A minibinder against bacterial ribose 5-phosphate isomerase B

The starting design was a 93-residue minibinder that laid its β-strands across a patch of helices and loops on bacterial ribose 5-phosphate isomerase B.

Target sequence: MAERIPIASDHAGYELKQHLSRALRELGYEVEDLGTNSPASTDYPDYAHPLAEKVESGEVKRGVLLCGTGLGMSYAANRHPGVRAAVAWAPEIAALARQHNDANVLVLPARFVSEEDGVQILKTWLETPFEGGRHQKRVDKIEASGHEHSGDK

Starting binder sequence: SEAIERIREVLEKYLSPEALEAAIKALELAEKRVLAGENLNGKKIEKNGIEFKYVGERYPEGIELAVIFKHDNRYFMIDYFDGNVPLLIVDLN

Modelled complex:
């Protein structure tokens, strides 16, 4: 079975989303396009949350979000436990987010990223392994929050 | 502008004086052009060896202006909208 990758955007990311969906299929992935379905104005949280829920639940391993600068998508997605959304506008940024932070949601700032650059960033993100080790220890603290053991009094 | 002065205060912690001046002048010029109605989407300039890429256009509600650049192995995104100035820095070091 091909890996299924959900992809979603607001209106600003719509055209780049269509291009990257084709690129993902050419790379052998099954693409789940969660919208938006046209360039008409939309609200980015309506697309970020359904995708983040799939990653949070473990239904899929990872996903791709697109909006204008990427910041709004990252805010909404990162509200979900276990989701690590990273904004990347160059391949080196995507690589670092994978290597050090185990990013499982790629966020592309469509207003800055050409179709060609978007494909390169996406490929880098898909192909770059998490380094683990000391980075795993730090990533694990994201979910720990520091409150859970106060009750052993 | 007040937003640009706040940006200066943050960027001076990361940029040499020459790079800081280039970045601030690039933002000031871009702000003026967008306020005058020019669309800067996809435009680039180079100052002091730094390439600045812009998003900039005027809407009925205000302006959108954002810039990305790379300097000294750091990537910068400055997103200016309606007086808010989110700044994202990615340090590759």
């Amino acid at each position: 079975m091909a890996e299924r990758i959900p992809i979603a955007s607001d209106h600003a990311g719509y055209e780049l989303k269509q291009h990257l969906s084709r690129a993902l299929r050419e790379l052998g992935y099954e693409v789940e396009d969660l919208g938006t379905n046209s360039p008409a104005s939309t609200d980015y949280p309506d697309y970020a949350h359904p995708l983040a829920e799939k990653v949070e639940s473990g239904e899929v391993k990872r996903g791709v979000l697109l909006c204008g600068t990427g910041l709004g998508m990252s805010y909404a997605a990162n509200r979900h436990p276990g989701v690590r959304a990273a904004v990347a506008w160059a391949p080196e940024i995507a690589a670092l987010a994978r290597q050090h932070n185990d990013a499982n949601v790629l966020v592309l700032p469509a207003r800055f990223v050409s179709e060609e650059d978007g494909v390169q960033i996406l490929k880098t993100w898909l192909e770059t392994p998490f380094e683990g080790g000391r980075h795993q220890k730090r990533v694990d603290k994201i979910e720990a929050s520091g409150h859970e053991h106060s009750g052993d009094k | 502008s007040e937003a640009i002065e706040r940006i200066r205060e943050v960027l001076e912690k990361y940029l040499s004086p020459e790079a800081l001046e280039a970045a601030i002048k690039a933002l000031e010029l871009a702000e003026k052009r967008v306020l005058a109605g020019e669309n800067l989407n996809g435009k680039k300039i180079e100052k002091n060896g730094i390439e600045f890429k812009y998003v900039g256009e005027r809407y009925p509600e205000g302006i959108e202006l954002a810039v990305i650049f790379k300097h000294d192995n750091r990537y910068f995104m400055i997103d200016y909208f309606d007086g808010n100035v989110p700044l994202l820095i990615v340090d590759l070091n």

All structures and binding effects described here were computed, and however reasonable they look, none was measured.

The binder's Val55, Ala66, Ile68 and Met77 gathered around the target's Phe112, while Ile68, Tyr75, Met77 and Leu88 of the binder met the target's Trp89. Binder Asp79, Pro86 and Leu88 lay against target Leu71. Among the polar contacts, binder Glu64 formed a salt bridge with target Arg111, and binder Tyr75 and Asp79 hydrogen-bonded to target Glu92 and Thr69, respectively.

1. Y75K replaced the binder's tyrosine on strand 4, which lay against the target's Trp89, Ala90, Glu92 and Ile93 and hydrogen-bonded to Glu92. The variant was predicted to bind much more weakly than the starting design. It had no reliable placement on the target, so its contacts could not be read. Lysine might have paired with the glutamate, but a thin, flexible chain was probably a poor substitute for a broad aromatic ring.

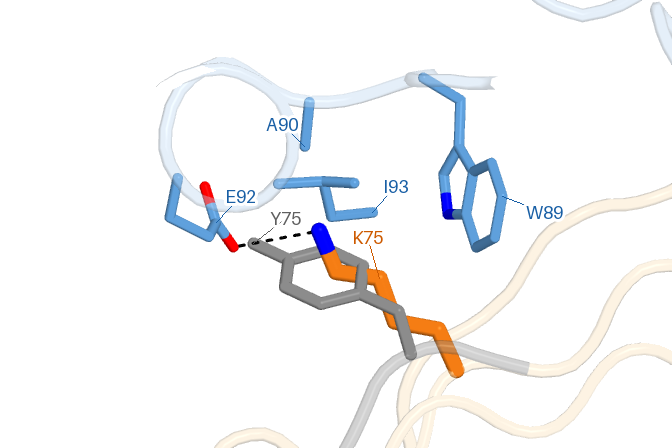
Y75K beside target Trp89, Ala90, Glu92 and Ile93, with the old side chain in gray, the new one in orange and the target's residues in blue. Here and below, any dashes link polar atoms that lie close in one sampled model; the text goes by what most predictions agree on, which may be fewer bonds.

2. Further along strand 4, D79L put leucine in place of the aspartate that touched target Thr69 and Leu71 and hydrogen-bonded to the threonine. The modelled interaction got weaker, and the binding geometry became uncertain. Leucine is similar in shape to aspartate but has neither its charge nor its hydrogen-bonding oxygens, which suggested that this spot preferred a polar group.

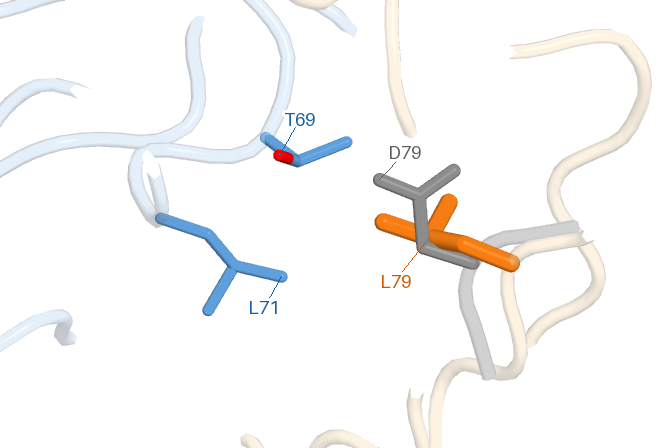
D79L, with the variant laid onto the earlier design's pose, near target Thr69 and Leu71.

3. D91I changed an aspartate on the binder's strand 5 that only grazed target Leu96. This replacement was predicted to diminish binding sharply, and no dependable complex emerged. So marginal a contact did not explain the loss; the aspartate may have mattered to the binder's own structure.

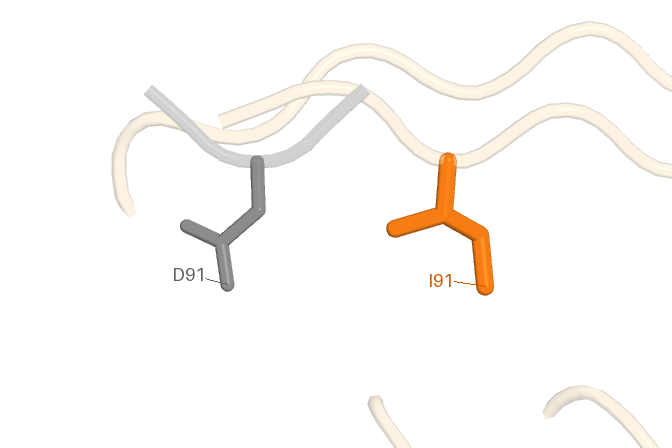
D91I, superimposed on the earlier design's pose, with no target residue near enough to draw.

4. N84R introduced arginine on strand 5, where the binder's asparagine had no persistent contact with the target. The variant was predicted to bind more tightly and became the best design so far, carrying Arg84 forward. The arginine found no lasting partner either, so the contacts left the gain unexplained, although a longer-range electrostatic effect was possible.

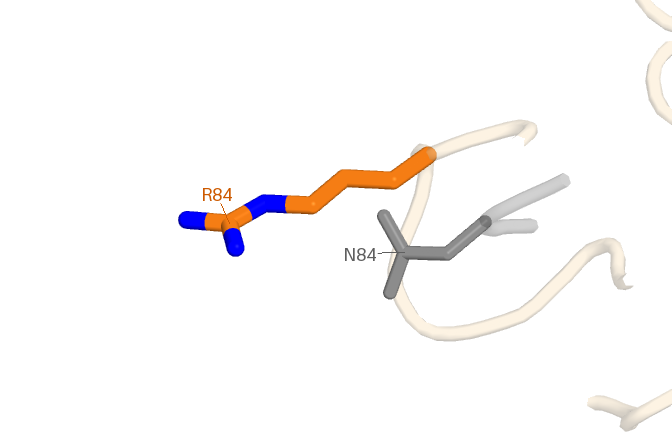
The N84R replacement, with no target residue within drawing distance.

5. M77V shortened the binder's strand 4 methionine, which in the best design so far reached target Leu71, Trp89, Pro109 and Phe112. The change was predicted to be very harmful, and the binder could no longer be placed with confidence. Valine is hydrophobic too, but it probably lacked the reach to fill the space among those residues.

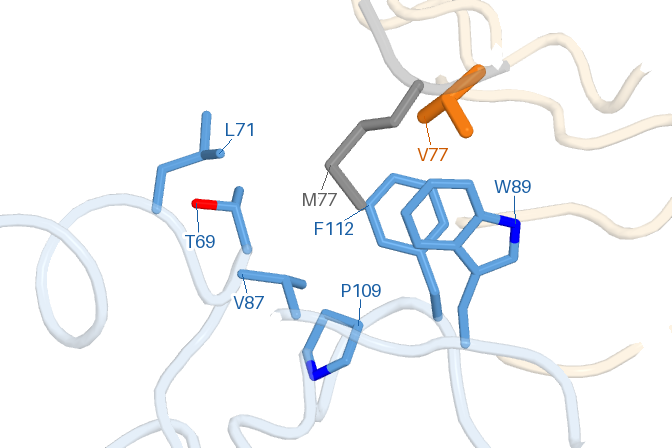
M77V among target Thr69, Leu71, Val87, Trp89, Pro109 and Phe112.

6. On strand 2, Y54W enlarged a binder residue that just brushed target Phe112. The variant was predicted to bind more weakly. Tryptophan made the same glancing contact, but the neighboring Lys53 lost both its packing against Phe112 and its hydrogen bond to that residue's backbone, and binder Met77 lost touch with target Leu71. The larger ring may have shifted the way the strands sat without adding useful surface.

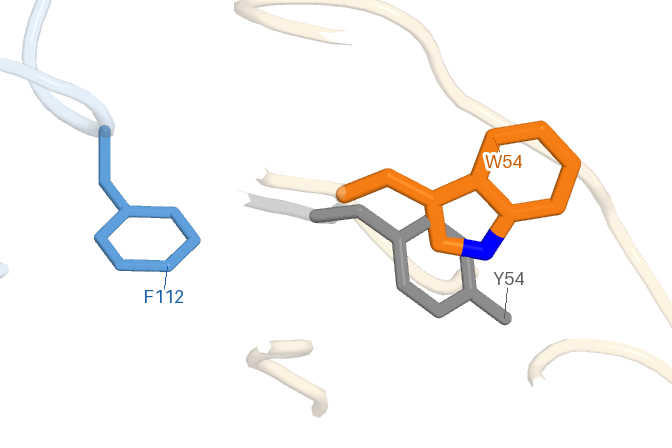
Y54W next to target Phe112.

7. A30L+V90T altered the binder's Ala30, on helix 2 with no regular target partner, and Val90, on strand 5 against target Ile93. Together they made the modelled interaction far weaker, leaving no trustworthy arrangement to inspect. Threonine may have put a hydroxyl into a hydrophobic contact, or leucine may have crowded the binder's fold; the two effects could not be separated.

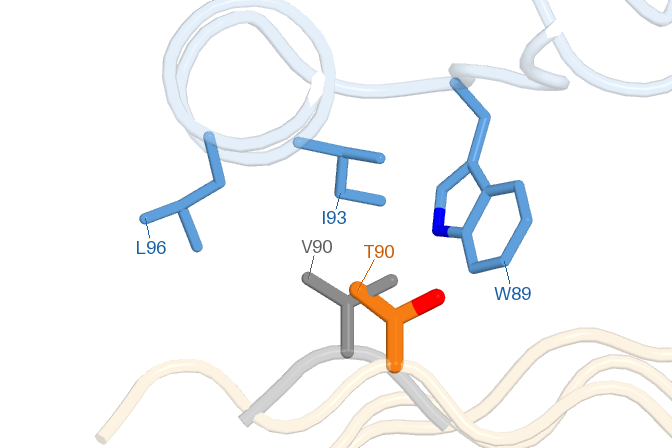
V90T with target Trp89, Ile93 and Leu96.

8. E64K+F76L reversed the charge of the strand 3 glutamate that paired with target Arg111 and trimmed a strand 4 phenylalanine that skimmed target Trp89. The pair was predicted to diminish binding greatly, and the binder's position was left unresolved. Turning a salt bridge into a meeting of positive charges was the obvious suspect, but losing the phenylalanine could also have disturbed the binder, and neither replacement was tried alone.

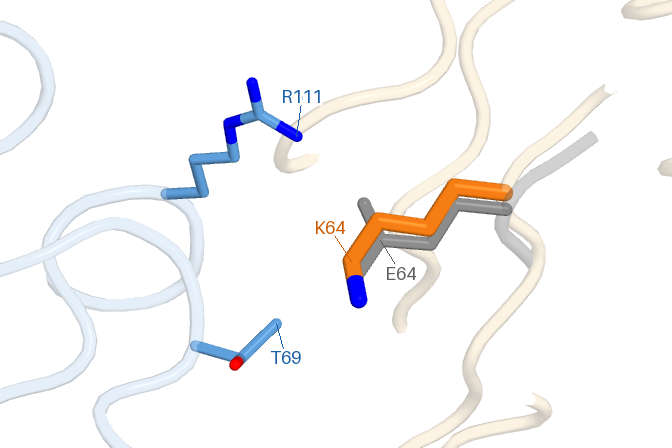
E64K, overlaid on the earlier design's pose, with target Thr69 and Arg111.

9. I68Q placed glutamine on strand 3, where the binder's isoleucine rested against both Trp89 and Phe112 of the target. Much weaker binding was predicted, with no well-defined complex. A polar amide there would probably have shed water without finding good hydrogen bonds, whereas isoleucine offered the two aromatic rings a compact nonpolar surface.

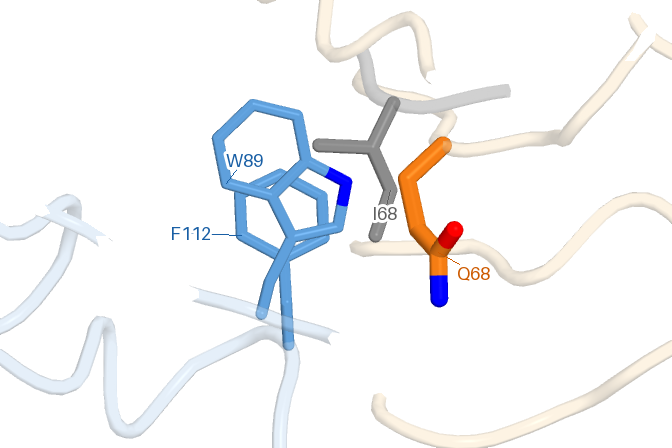
I68Q beside target Trp89 and Phe112.

10. M77R put arginine at the binder methionine that contacted target Leu71, Trp89, Pro109 and Phe112. The modelled interaction weakened drastically, and again there was no credible placement. Arginine had the length that valine lacked, but presumably brought a charge into hydrophobic surroundings. Taken together, the two variants suggested that position 77 needed both reach and nonpolar character.

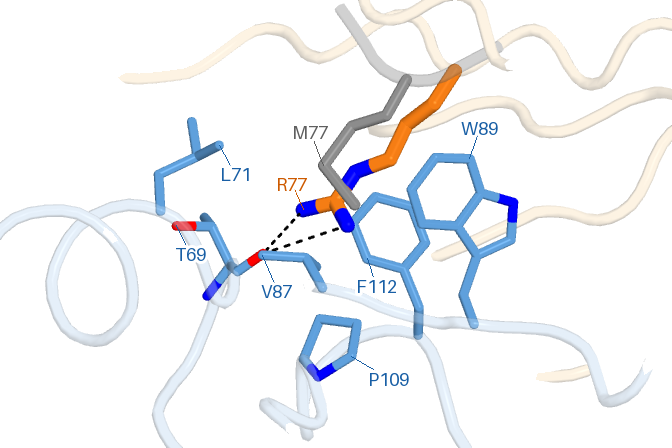
M77R surrounded by target Thr69, Leu71, Val87, Trp89, Pro109 and Phe112.

11. D79E added a methylene group to the binder's strand 4 aspartate, which in the best design so far made only light contact with target Thr69 and Leu71. It was predicted to boost binding greatly and was kept alongside N84R. Glu79 itself still only grazed those residues. Elsewhere, binder Gly42 gained a backbone-to-backbone hydrogen bond with target Arg111, while binder Leu88 came away from Leu71. The longer side chain may have let the binder settle differently while preserving the carboxylate that leucine had removed, so the benefit was probably indirect.

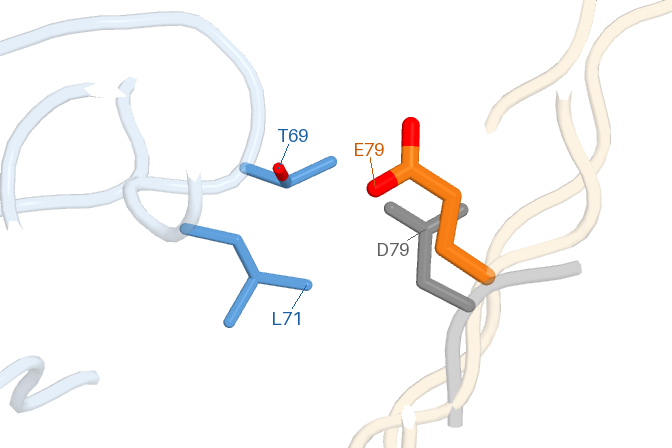
D79E near target Thr69 and Leu71.

12. V67A cut back a strand 3 valine that lay between the binder's Ala66 and Ile68 and scarcely reached target Phe112. The replacement was predicted to be harmless but brought no clear gain, and it was not kept. Alanine retained the same faint contact. Because side chains alternate sides along a strand, this one probably pointed away from the surface its neighbors presented to the target.

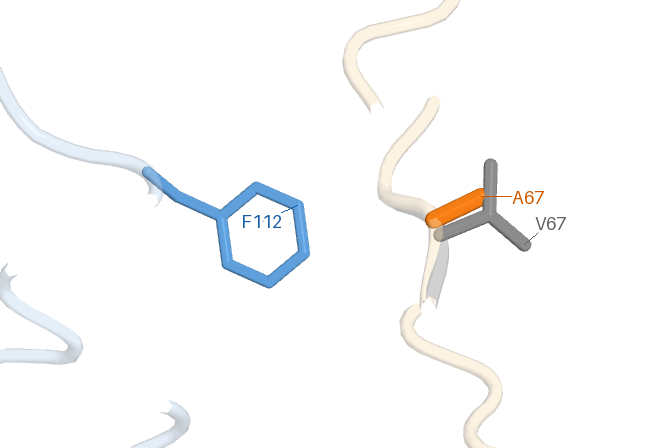
V67A with target Phe112.

13. N39K+P86E changed a binder loop asparagine with no sustained target contact and the strand 5 proline that leaned on target Leu71. The modelled interaction got stronger, and both replacements joined the best design so far. Glu86 lay against the target's own Tyr75 and hydrogen-bonded to it, while Lys39 came just within reach of target Arg111. Binder Glu79 now sat more closely on target Thr69, though binder Lys53 lost its hydrogen bond to the backbone of target Phe112. The new bond to tyrosine was a plausible source of the gain, but neither replacement could be credited on its own.

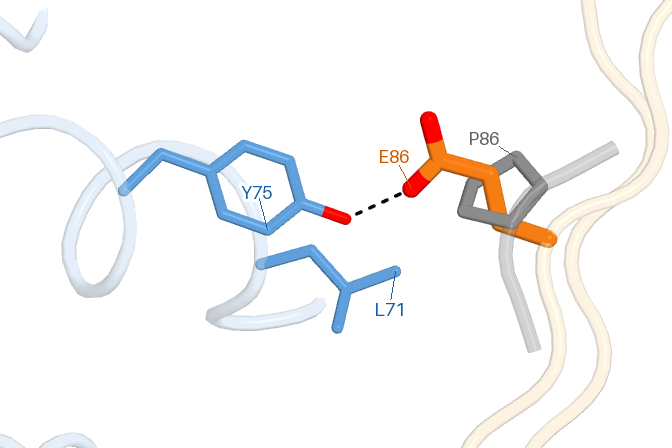
P86E beside the target's Leu71 and Tyr75.

14. Y54V exchanged the binder's strand 2 tyrosine, still at the fringe of target Phe112, for valine. This was predicted to be helpful, and the variant became the best design so far. Valine likewise only brushed Phe112, and binder Glu86 lost its packing against target Tyr75, so the contacts did not account for the improvement. Given the opposite result with tryptophan, a smaller, β-branched residue may simply have suited this strand better.

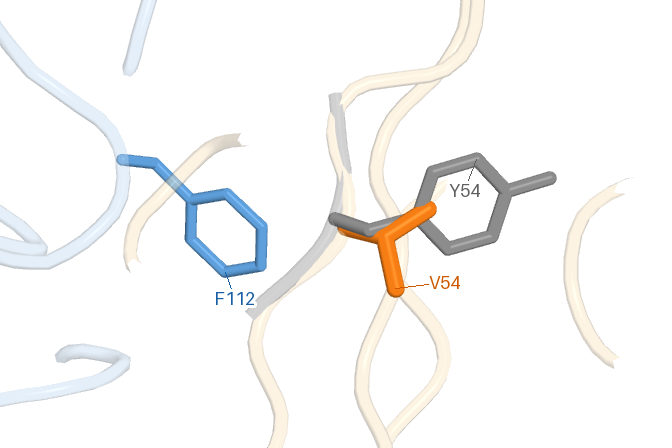
Y54V alongside target Phe112.

15. L29I swapped leucine for its isomer on the binder's helix 2, at a position with no consistent target contact. Predicted binding was essentially unchanged, and Leu29 stayed. Isoleucine did not engage the target either, and so conservative a change outside the interface probably left the binding surface as it was.

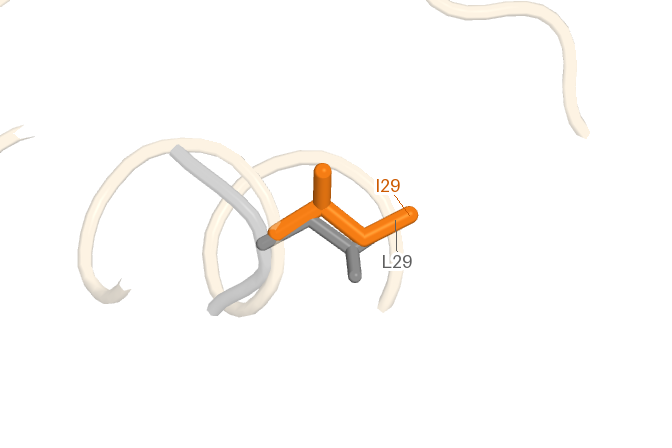
The L29I replacement, with no target residue close enough to show.

The best design overall was variant 14, which carried N39K+Y54V+D79E+N84R+P86E. It was predicted to bind far more tightly than the starting design, and its interface was modelled with confidence.

Final binder sequence: SEAIERIREVLEKYLSPEALEAAIKALELAEKRVLAGEKLNGKKIEKNGIEFKVVGERYPEGIELAVIFKHDNRYFMIEYFDGRVELLIVDLN

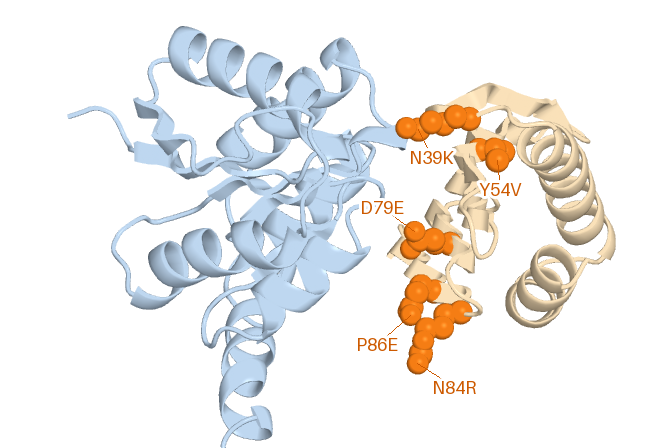
The whole final complex, with the target in pale blue, the binder in pale orange and the side chains that differ from the start as orange spheres.

The predictions favored a binder that covered the target's Trp89 and Phe112 with well-fitted nonpolar surface. On this scaffold that meant a branched hydrophobic residue at 68, an aromatic ring at 75 with a hydroxyl for target Glu92, and a long, uncharged side chain at 77. Binder Val55, Ala66 and Leu88 completed that surface, though they were never varied, and Val90 covered target Ile93.

Around this center, the favored design used acidic side chains: Glu57 and Glu64 paired with target Arg111, Glu86 hydrogen-bonded to target Tyr75, and Glu79 lay against target Thr69 and Leu71. Only position 79 was tested alone among these, and there glutamate fared better than aspartate, and leucine worse. Binder residues 40 to 42 also hydrogen-bonded to target Arg111, and binder Lys70 formed a salt bridge with target Glu92. Valine at binder position 54 and arginine at 84 were preferred despite little or no direct contact.

The predictions argued against shortening the binder's Met77, putting charged or strongly polar side chains at 68, 75 or 77, adding bulk at 54, and trading the acids at 79 or 91 for hydrophobic residues. A positive charge at 64 and a polar group at 90 also looked unfavorable, though each was seen only in combination with another replacement.